Biochemist: The target is the tail assembly protein from Delepquintavirus: MTKLHVRHGLAVGYCVSGLRGWFKMRNLDFRDFARNGIDYEEKLEHLNDALVLPMVEEAKKEQEQQSGQ

The starting nanobody, numbered sequentially along its chain: DVQLVESGGGSVQAGGSLRLSCAASGKTLSTSDVGWFRQAPGKEREGVAAGSFEIDVKYYADSVKGRFTVSLDNAENTVYLQMNSLKPEDTALYYCAADGDYRNNGSPLGSYAYWGQGTQVTVSS

Structural biologist: Every structure and outcome here is computed, with no measured affinity behind it.

Biochemist: What does D99P do in the nanobody's CDR3?

Structural biologist: Predicted binding is essentially unchanged. Proline keeps Asp99's packing against target Cys15 but cannot make its hydrogen bond to target Ser17. Nearby CDR3 contacts with the target's Ser17, Arg20 and Lys24 also go, apparently at little cost. The starting design remains the baseline.

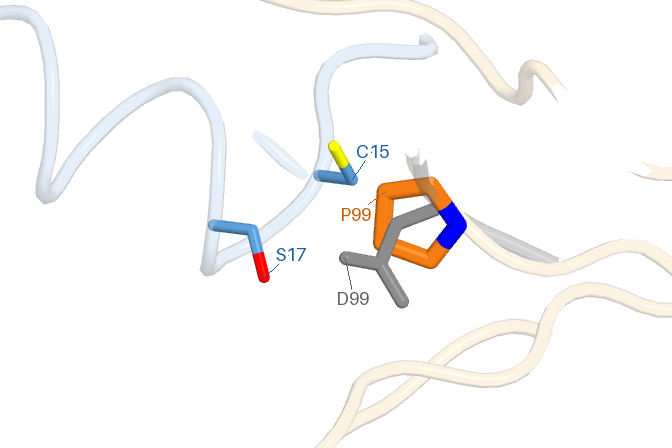
D99P beside target Cys15 and Ser17, with the old side chain gray, the new one orange and target residues blue. These views use one predicted model apiece and draw its polar contacts as dashes; the description keeps to bonds found in a majority of the models.

Biochemist: And Y59M/L109V?

Structural biologist: The pair is predicted to weaken binding and yields no reliable pose. In the baseline, Tyr59 in CDR2 rests on target Leu10 and Ala11, while Leu109 in CDR3 meets target Tyr14, Leu19, Trp22 and Leu51. Either smaller replacement could loosen that hydrophobic packing.

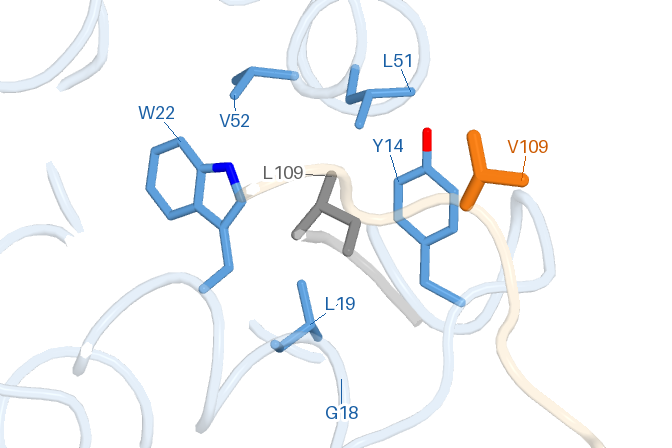
L109V, overlaid on the earlier pose, near target Tyr14, Leu19, Trp22 and Leu51.

Biochemist: What about S52N/L109T/S111Y?

Structural biologist: It scores about level, so the baseline stays. Asn52 in CDR2 meets target Val16 as serine does, Tyr111 in CDR3 only grazes target Cys15, and Thr109 gives up most of leucine's packing. The binder's Ile55 and Val57 gain contacts with target Val6, Arg7 and Leu10, perhaps offsetting the losses in CDR3.

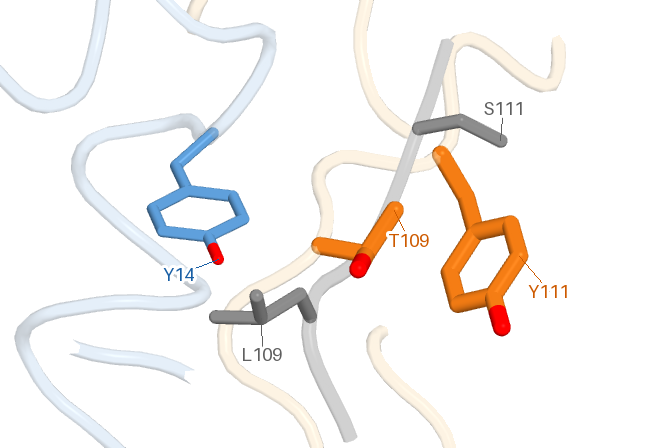
L109T/S111Y near target Tyr14, with the old binder overlaid on the new pose.

Biochemist: How does N104Q fare in CDR3?

Structural biologist: The calculation disfavors it. Asn104 hydrogen-bonds to target Lys24, and the longer glutamine may fit that spot poorly, though its pose is too uncertain to tell.

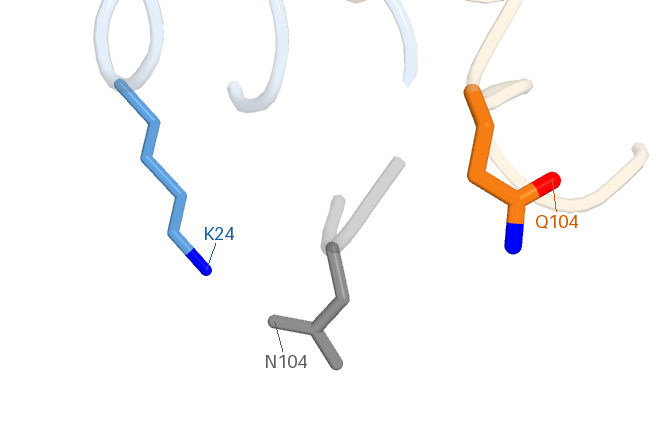
N104Q, overlaid on the earlier pose, near target Lys24.

Biochemist: And Y112L, in the same loop?

Structural biologist: Predicted binding is reduced, with no dependable placement. Tyr112 lies against target Cys15. Leucine is hydrophobic too, so the broad, flat ring may be what suits this spot.

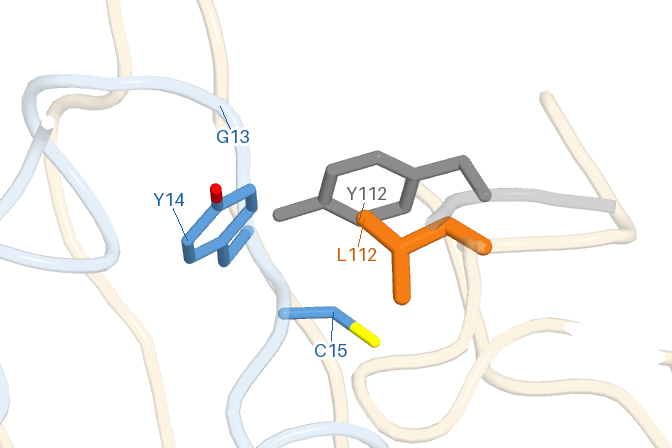
Y112L near target Gly13, Tyr14 and Cys15.

Biochemist: What happens with Y59W/D99P/G110A?

Structural biologist: This is predicted to strengthen binding and becomes the baseline. Trp59 offers target Leu10 and Ala11 a larger ring, while Ala110 in CDR3, like glycine, just brushes target Tyr14, Cys15 and Gly18. The hydrogen bonds lost with D99P alone are lost again. Since that edit is neutral by itself, the gain probably involves the tryptophan or alanine.

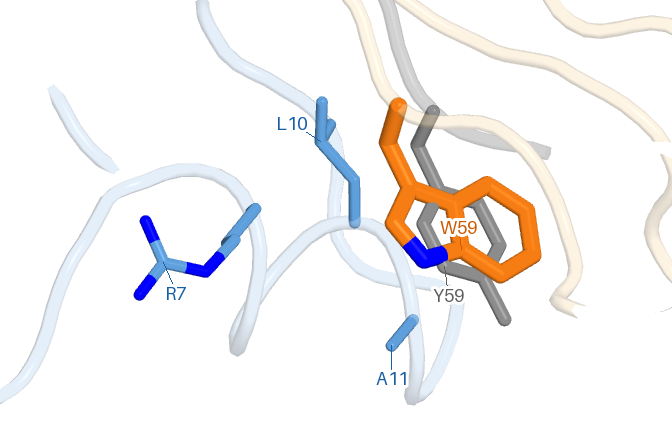
Y59W beside target Arg7, Leu10 and Ala11.

Biochemist: How does S52V/W59Y/P108I compare?

Structural biologist: It scores below the baseline and cannot be placed with confidence. The edits alter the binder's contacts at once with target Val16, from Ser52, with Leu10 and Ala11, from Trp59, and with Trp22 and Met25, from Pro108 in CDR3. No single edit can be blamed.

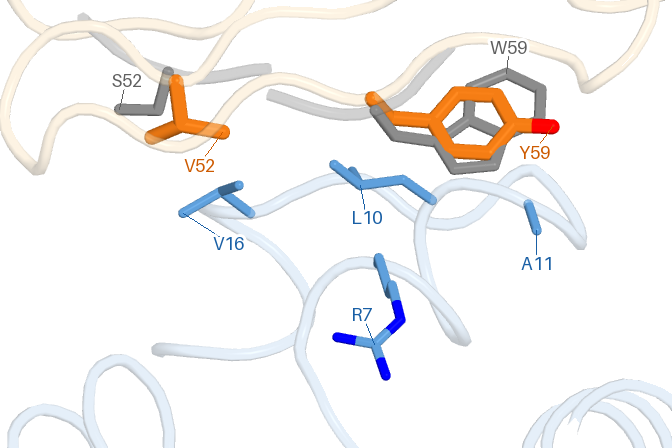
W59Y/S52V, overlaid on the earlier pose, near target Arg7, Leu10, Ala11 and Val16.

Biochemist: And D33M/Y102N/Y112V?

Structural biologist: Predicted binding falls sharply, and the pose is unresolved. Asp33 in CDR1 hydrogen-bonds to the target backbone at Val16 and Ser17 and to the Ser17 side chain, a role methionine is poorly equipped for. The CDR3 rings of Tyr102 and Tyr112, against target Gly21 and Cys15 respectively, go too.

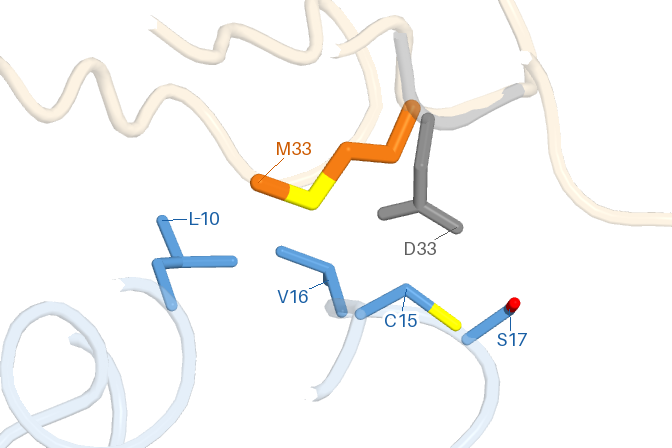
D33M, overlaid on the earlier pose, near target Cys15, Val16 and Ser17.

Biochemist: What about D33A/W59Y?

Structural biologist: It is strongly disfavored by the calculation, again without a trustworthy pose. Alanine cannot replace Asp33's hydrogen bonds, and the ring over target Leu10 and Ala11 shrinks. Both may contribute.

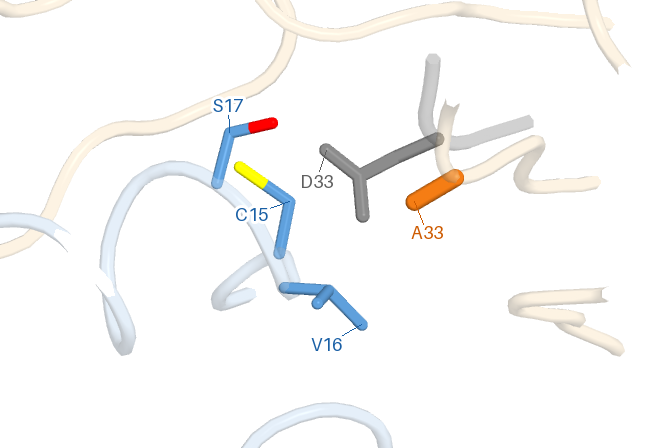
D33A near target Cys15, Val16 and Ser17.

Biochemist: What comes of R103G/P108S in CDR3?

Structural biologist: Predicted binding holds about steady, and the baseline stands. Neither arginine nor glycine at 103 touches the target consistently. Ser108 trades proline's packing on target Trp22 and Met25 for glancing contacts, while the binder's Pro99 and Tyr102 settle against target Ser17, possibly compensating.

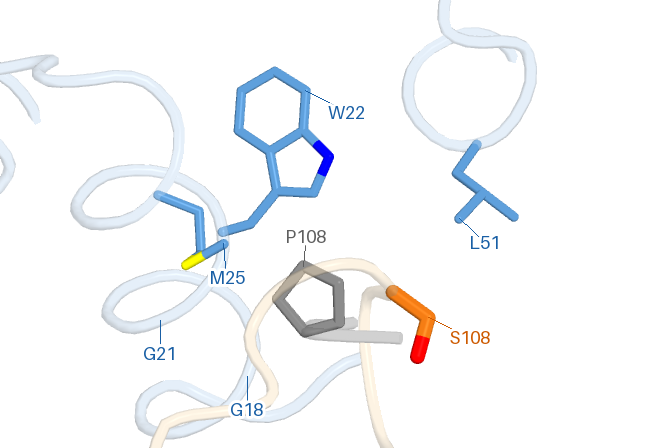
P108S near target Gly18, Trp22, Met25 and Leu51.

Biochemist: And P108E/L109S/Y112S?

Structural biologist: It scores far below the baseline, with no convincing pose. Polar residues replace the packing of Pro108, Leu109 and Tyr112 against a largely nonpolar target surface that includes Cys15, Leu19, Trp22 and Met25. Bringing a charge there may add to the cost.

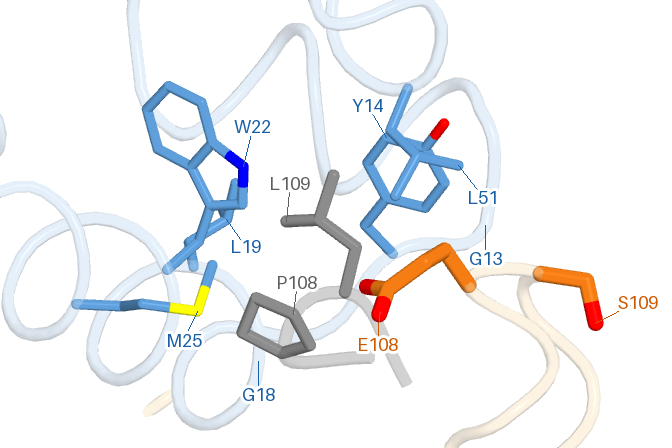
P108E/L109S, overlaid on the earlier pose, near target Tyr14, Leu19, Trp22, Met25 and Leu51.

Biochemist: What does R103G do alone?

Structural biologist: The calculation is largely indifferent, consistent with neither residue having a lasting target contact. The baseline keeps its arginine.

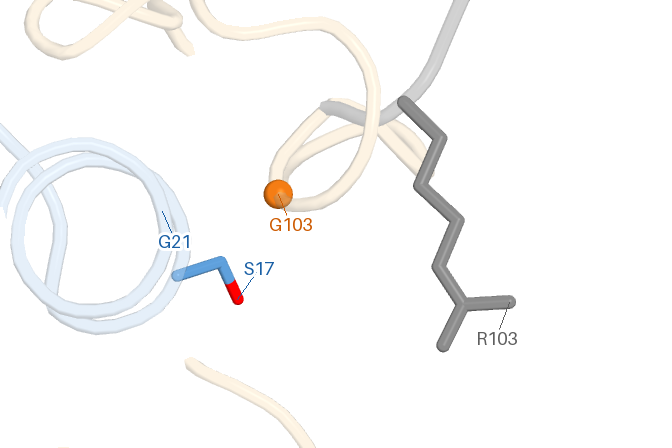
R103G near target Ser17 and Gly21, with the old binder overlaid on the new pose.

Biochemist: How about S32D/P108S/L109T?

Structural biologist: Predicted binding is improved, making this the baseline. In CDR1, Asp32 hydrogen-bonds to target Ser17, where serine has no steady contact. Ser108 still meets target Met25, Thr109 sheds most of leucine's packing, and the binder's Pro99 and Tyr102 gain contacts around target Ser17. The new hydrogen bond is a plausible contributor, but no trial isolates it.

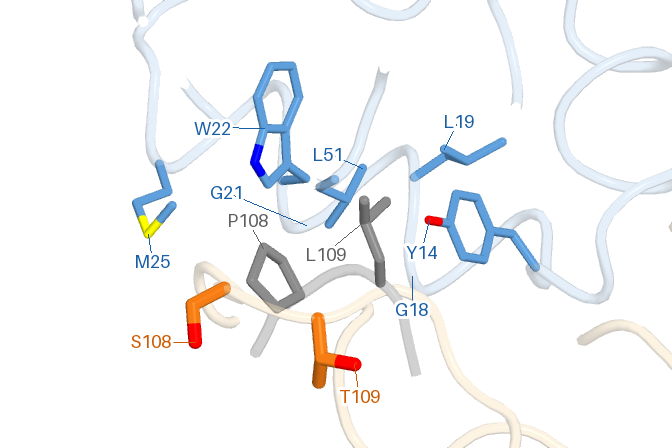
L109T/P108S near target Tyr14, Leu19, Trp22, Met25 and Leu51.

Biochemist: And D33K?

Structural biologist: It is predicted to weaken binding greatly, leaving no credible pose. Aspartate can accept hydrogen bonds from the target backbone at Val16 and Ser17, whereas lysine's long, positive side chain is a donor. This lone edit suggests that losing Asp33 also hurts the methionine and alanine variants.

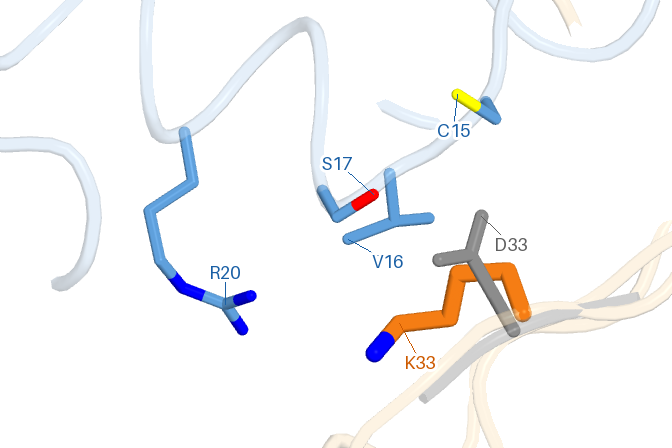
D33K near target Cys15, Val16, Ser17 and Arg20.

Biochemist: What about W59Y/R103Y/A110G?

Structural biologist: The calculation heavily disfavors it and finds no firm placement. Tyrosine at 103 would remove a positive charge close to target Arg20, but the ring at 59 shrinks too. Ala110 now packs against target Tyr14, Gly18 and Leu19, with a backbone hydrogen bond to Cys15. Glycine lacks its methyl group and may loosen the loop.

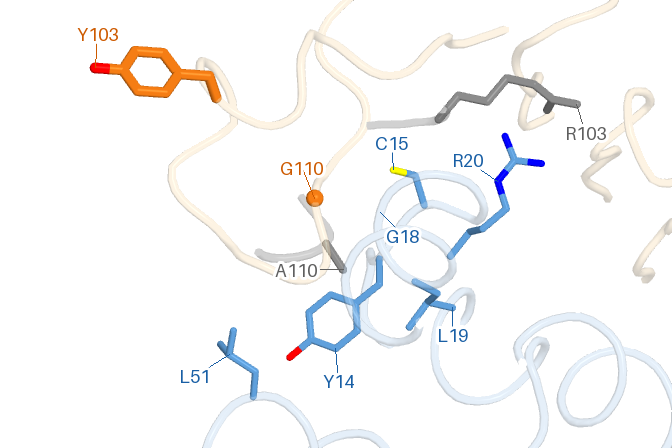
A110G/R103Y near target Tyr14, Cys15, Gly18, Leu19 and Arg20.

Biochemist: And F53W/S111Y?

Structural biologist: It scores above the baseline and replaces it. Tyr111 packs against target Tyr14, where serine only skims Cys15, and neither ring at 53 in CDR2 makes a steady target contact. Binder Arg103 no longer sits near target Arg20, though Asn104 loses a backbone hydrogen bond to target Lys24. The added aromatic packing may help, but S111Y is never tried alone.

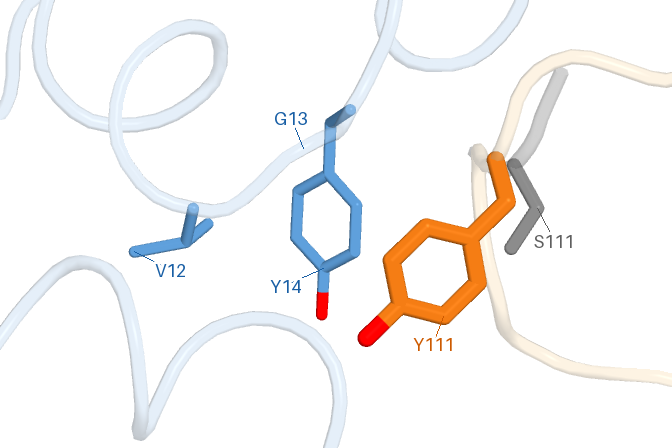
S111Y beside target Val12, Gly13 and Tyr14.

Biochemist: How does A50S/Y102D/N104Q do?

Structural biologist: Predicted binding is much reduced, and the pose is uncertain. Ala50 in CDR2 touches target Leu10, and Tyr102 covers target Ser17 and Gly18, so polar replacements may spoil both contacts. Asn104 has no steady contact to lose here, although N104Q alone also scores lower in the starting design.

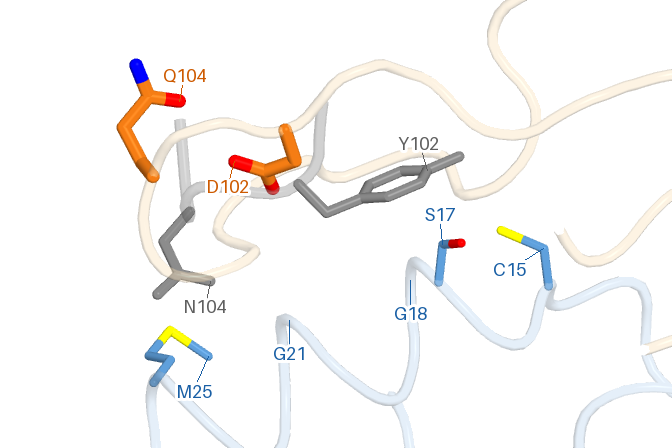
Y102D/N104Q, overlaid on the earlier pose, near target Ser17, Gly18 and Gly21.

Biochemist: And S52N by itself?

Structural biologist: It is favored by the calculation and becomes the baseline. Asparagine packs against target Val16 just as serine does, while binder Asp33 loses its packing and backbone hydrogen bond with that valine. These contacts do not explain the gain.

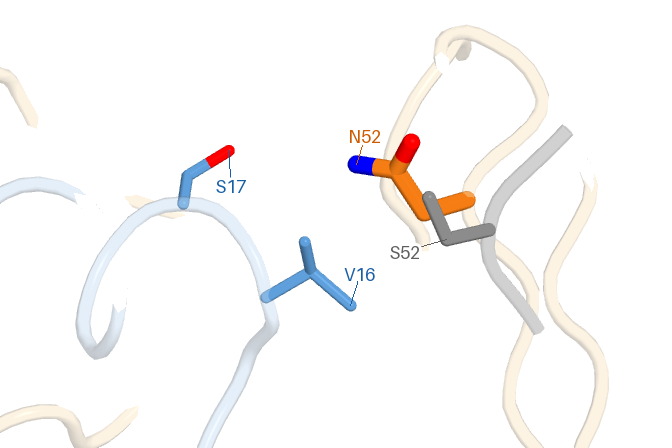
S52N beside target Val16 and Ser17.

Biochemist: Which design is best overall?

Structural biologist: That one, carrying S32D/S52N/F53W/Y59W/D99P/P108S/L109T/G110A/S111Y. It scores far above the start, though its predicted interface is only moderately confident.

Its sequence is: DVQLVESGGGSVQAGGSLRLSCAASGKTLSTDDVGWFRQAPGKEREGVAAGNWEIDVKWYADSVKGRFTVSLDNAENTVYLQMNSLKPEDTALYYCAAPGDYRNNGSSTAYYAYWGQGTQVTVSS

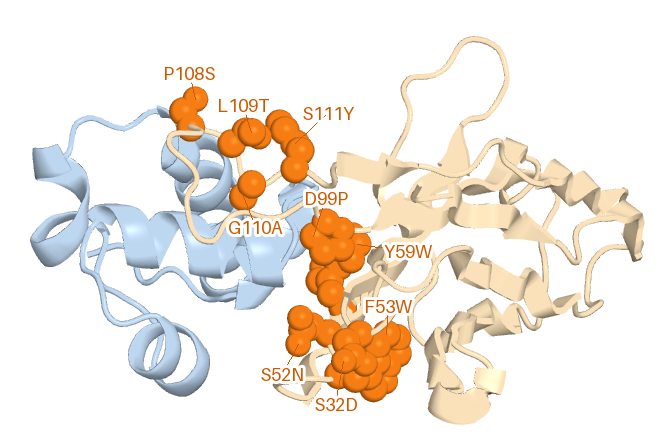
The final complex, with the target pale blue, the binder pale orange and side chains that differ from the start as orange spheres.

Biochemist: So what does this target want from a binder?

Structural biologist: The predictions favor a hydrogen-bond acceptor at target Ser17, surrounded by close packing. Binder Asp33 supplies that acceptor, and every variant replacing it scores far lower.

On one side, they favor Trp59 over target Arg7, Leu10 and Ala11, a small Ala50 at Leu10, and Asn52 and Ile55 at Val16. Binder Phe37 also meets target Gly13, and Glu54 forms a salt bridge with target Arg20, though no trial edits either. In CDR3, they favor Tyr102 over target Ser17 and Gly18, Tyr111 and Tyr112 around target Tyr14 and Cys15, and a compact Ala110 whose backbone pairs with Cys15. Several of these preferences rest on combined edits.

The calculation tolerates proline at 99, glycine at 103, serine at 108 and threonine at 109. It argues against replacing Asp33, giving up the rings at 102 and 112, shrinking Trp59, or lengthening Asn104 to glutamine.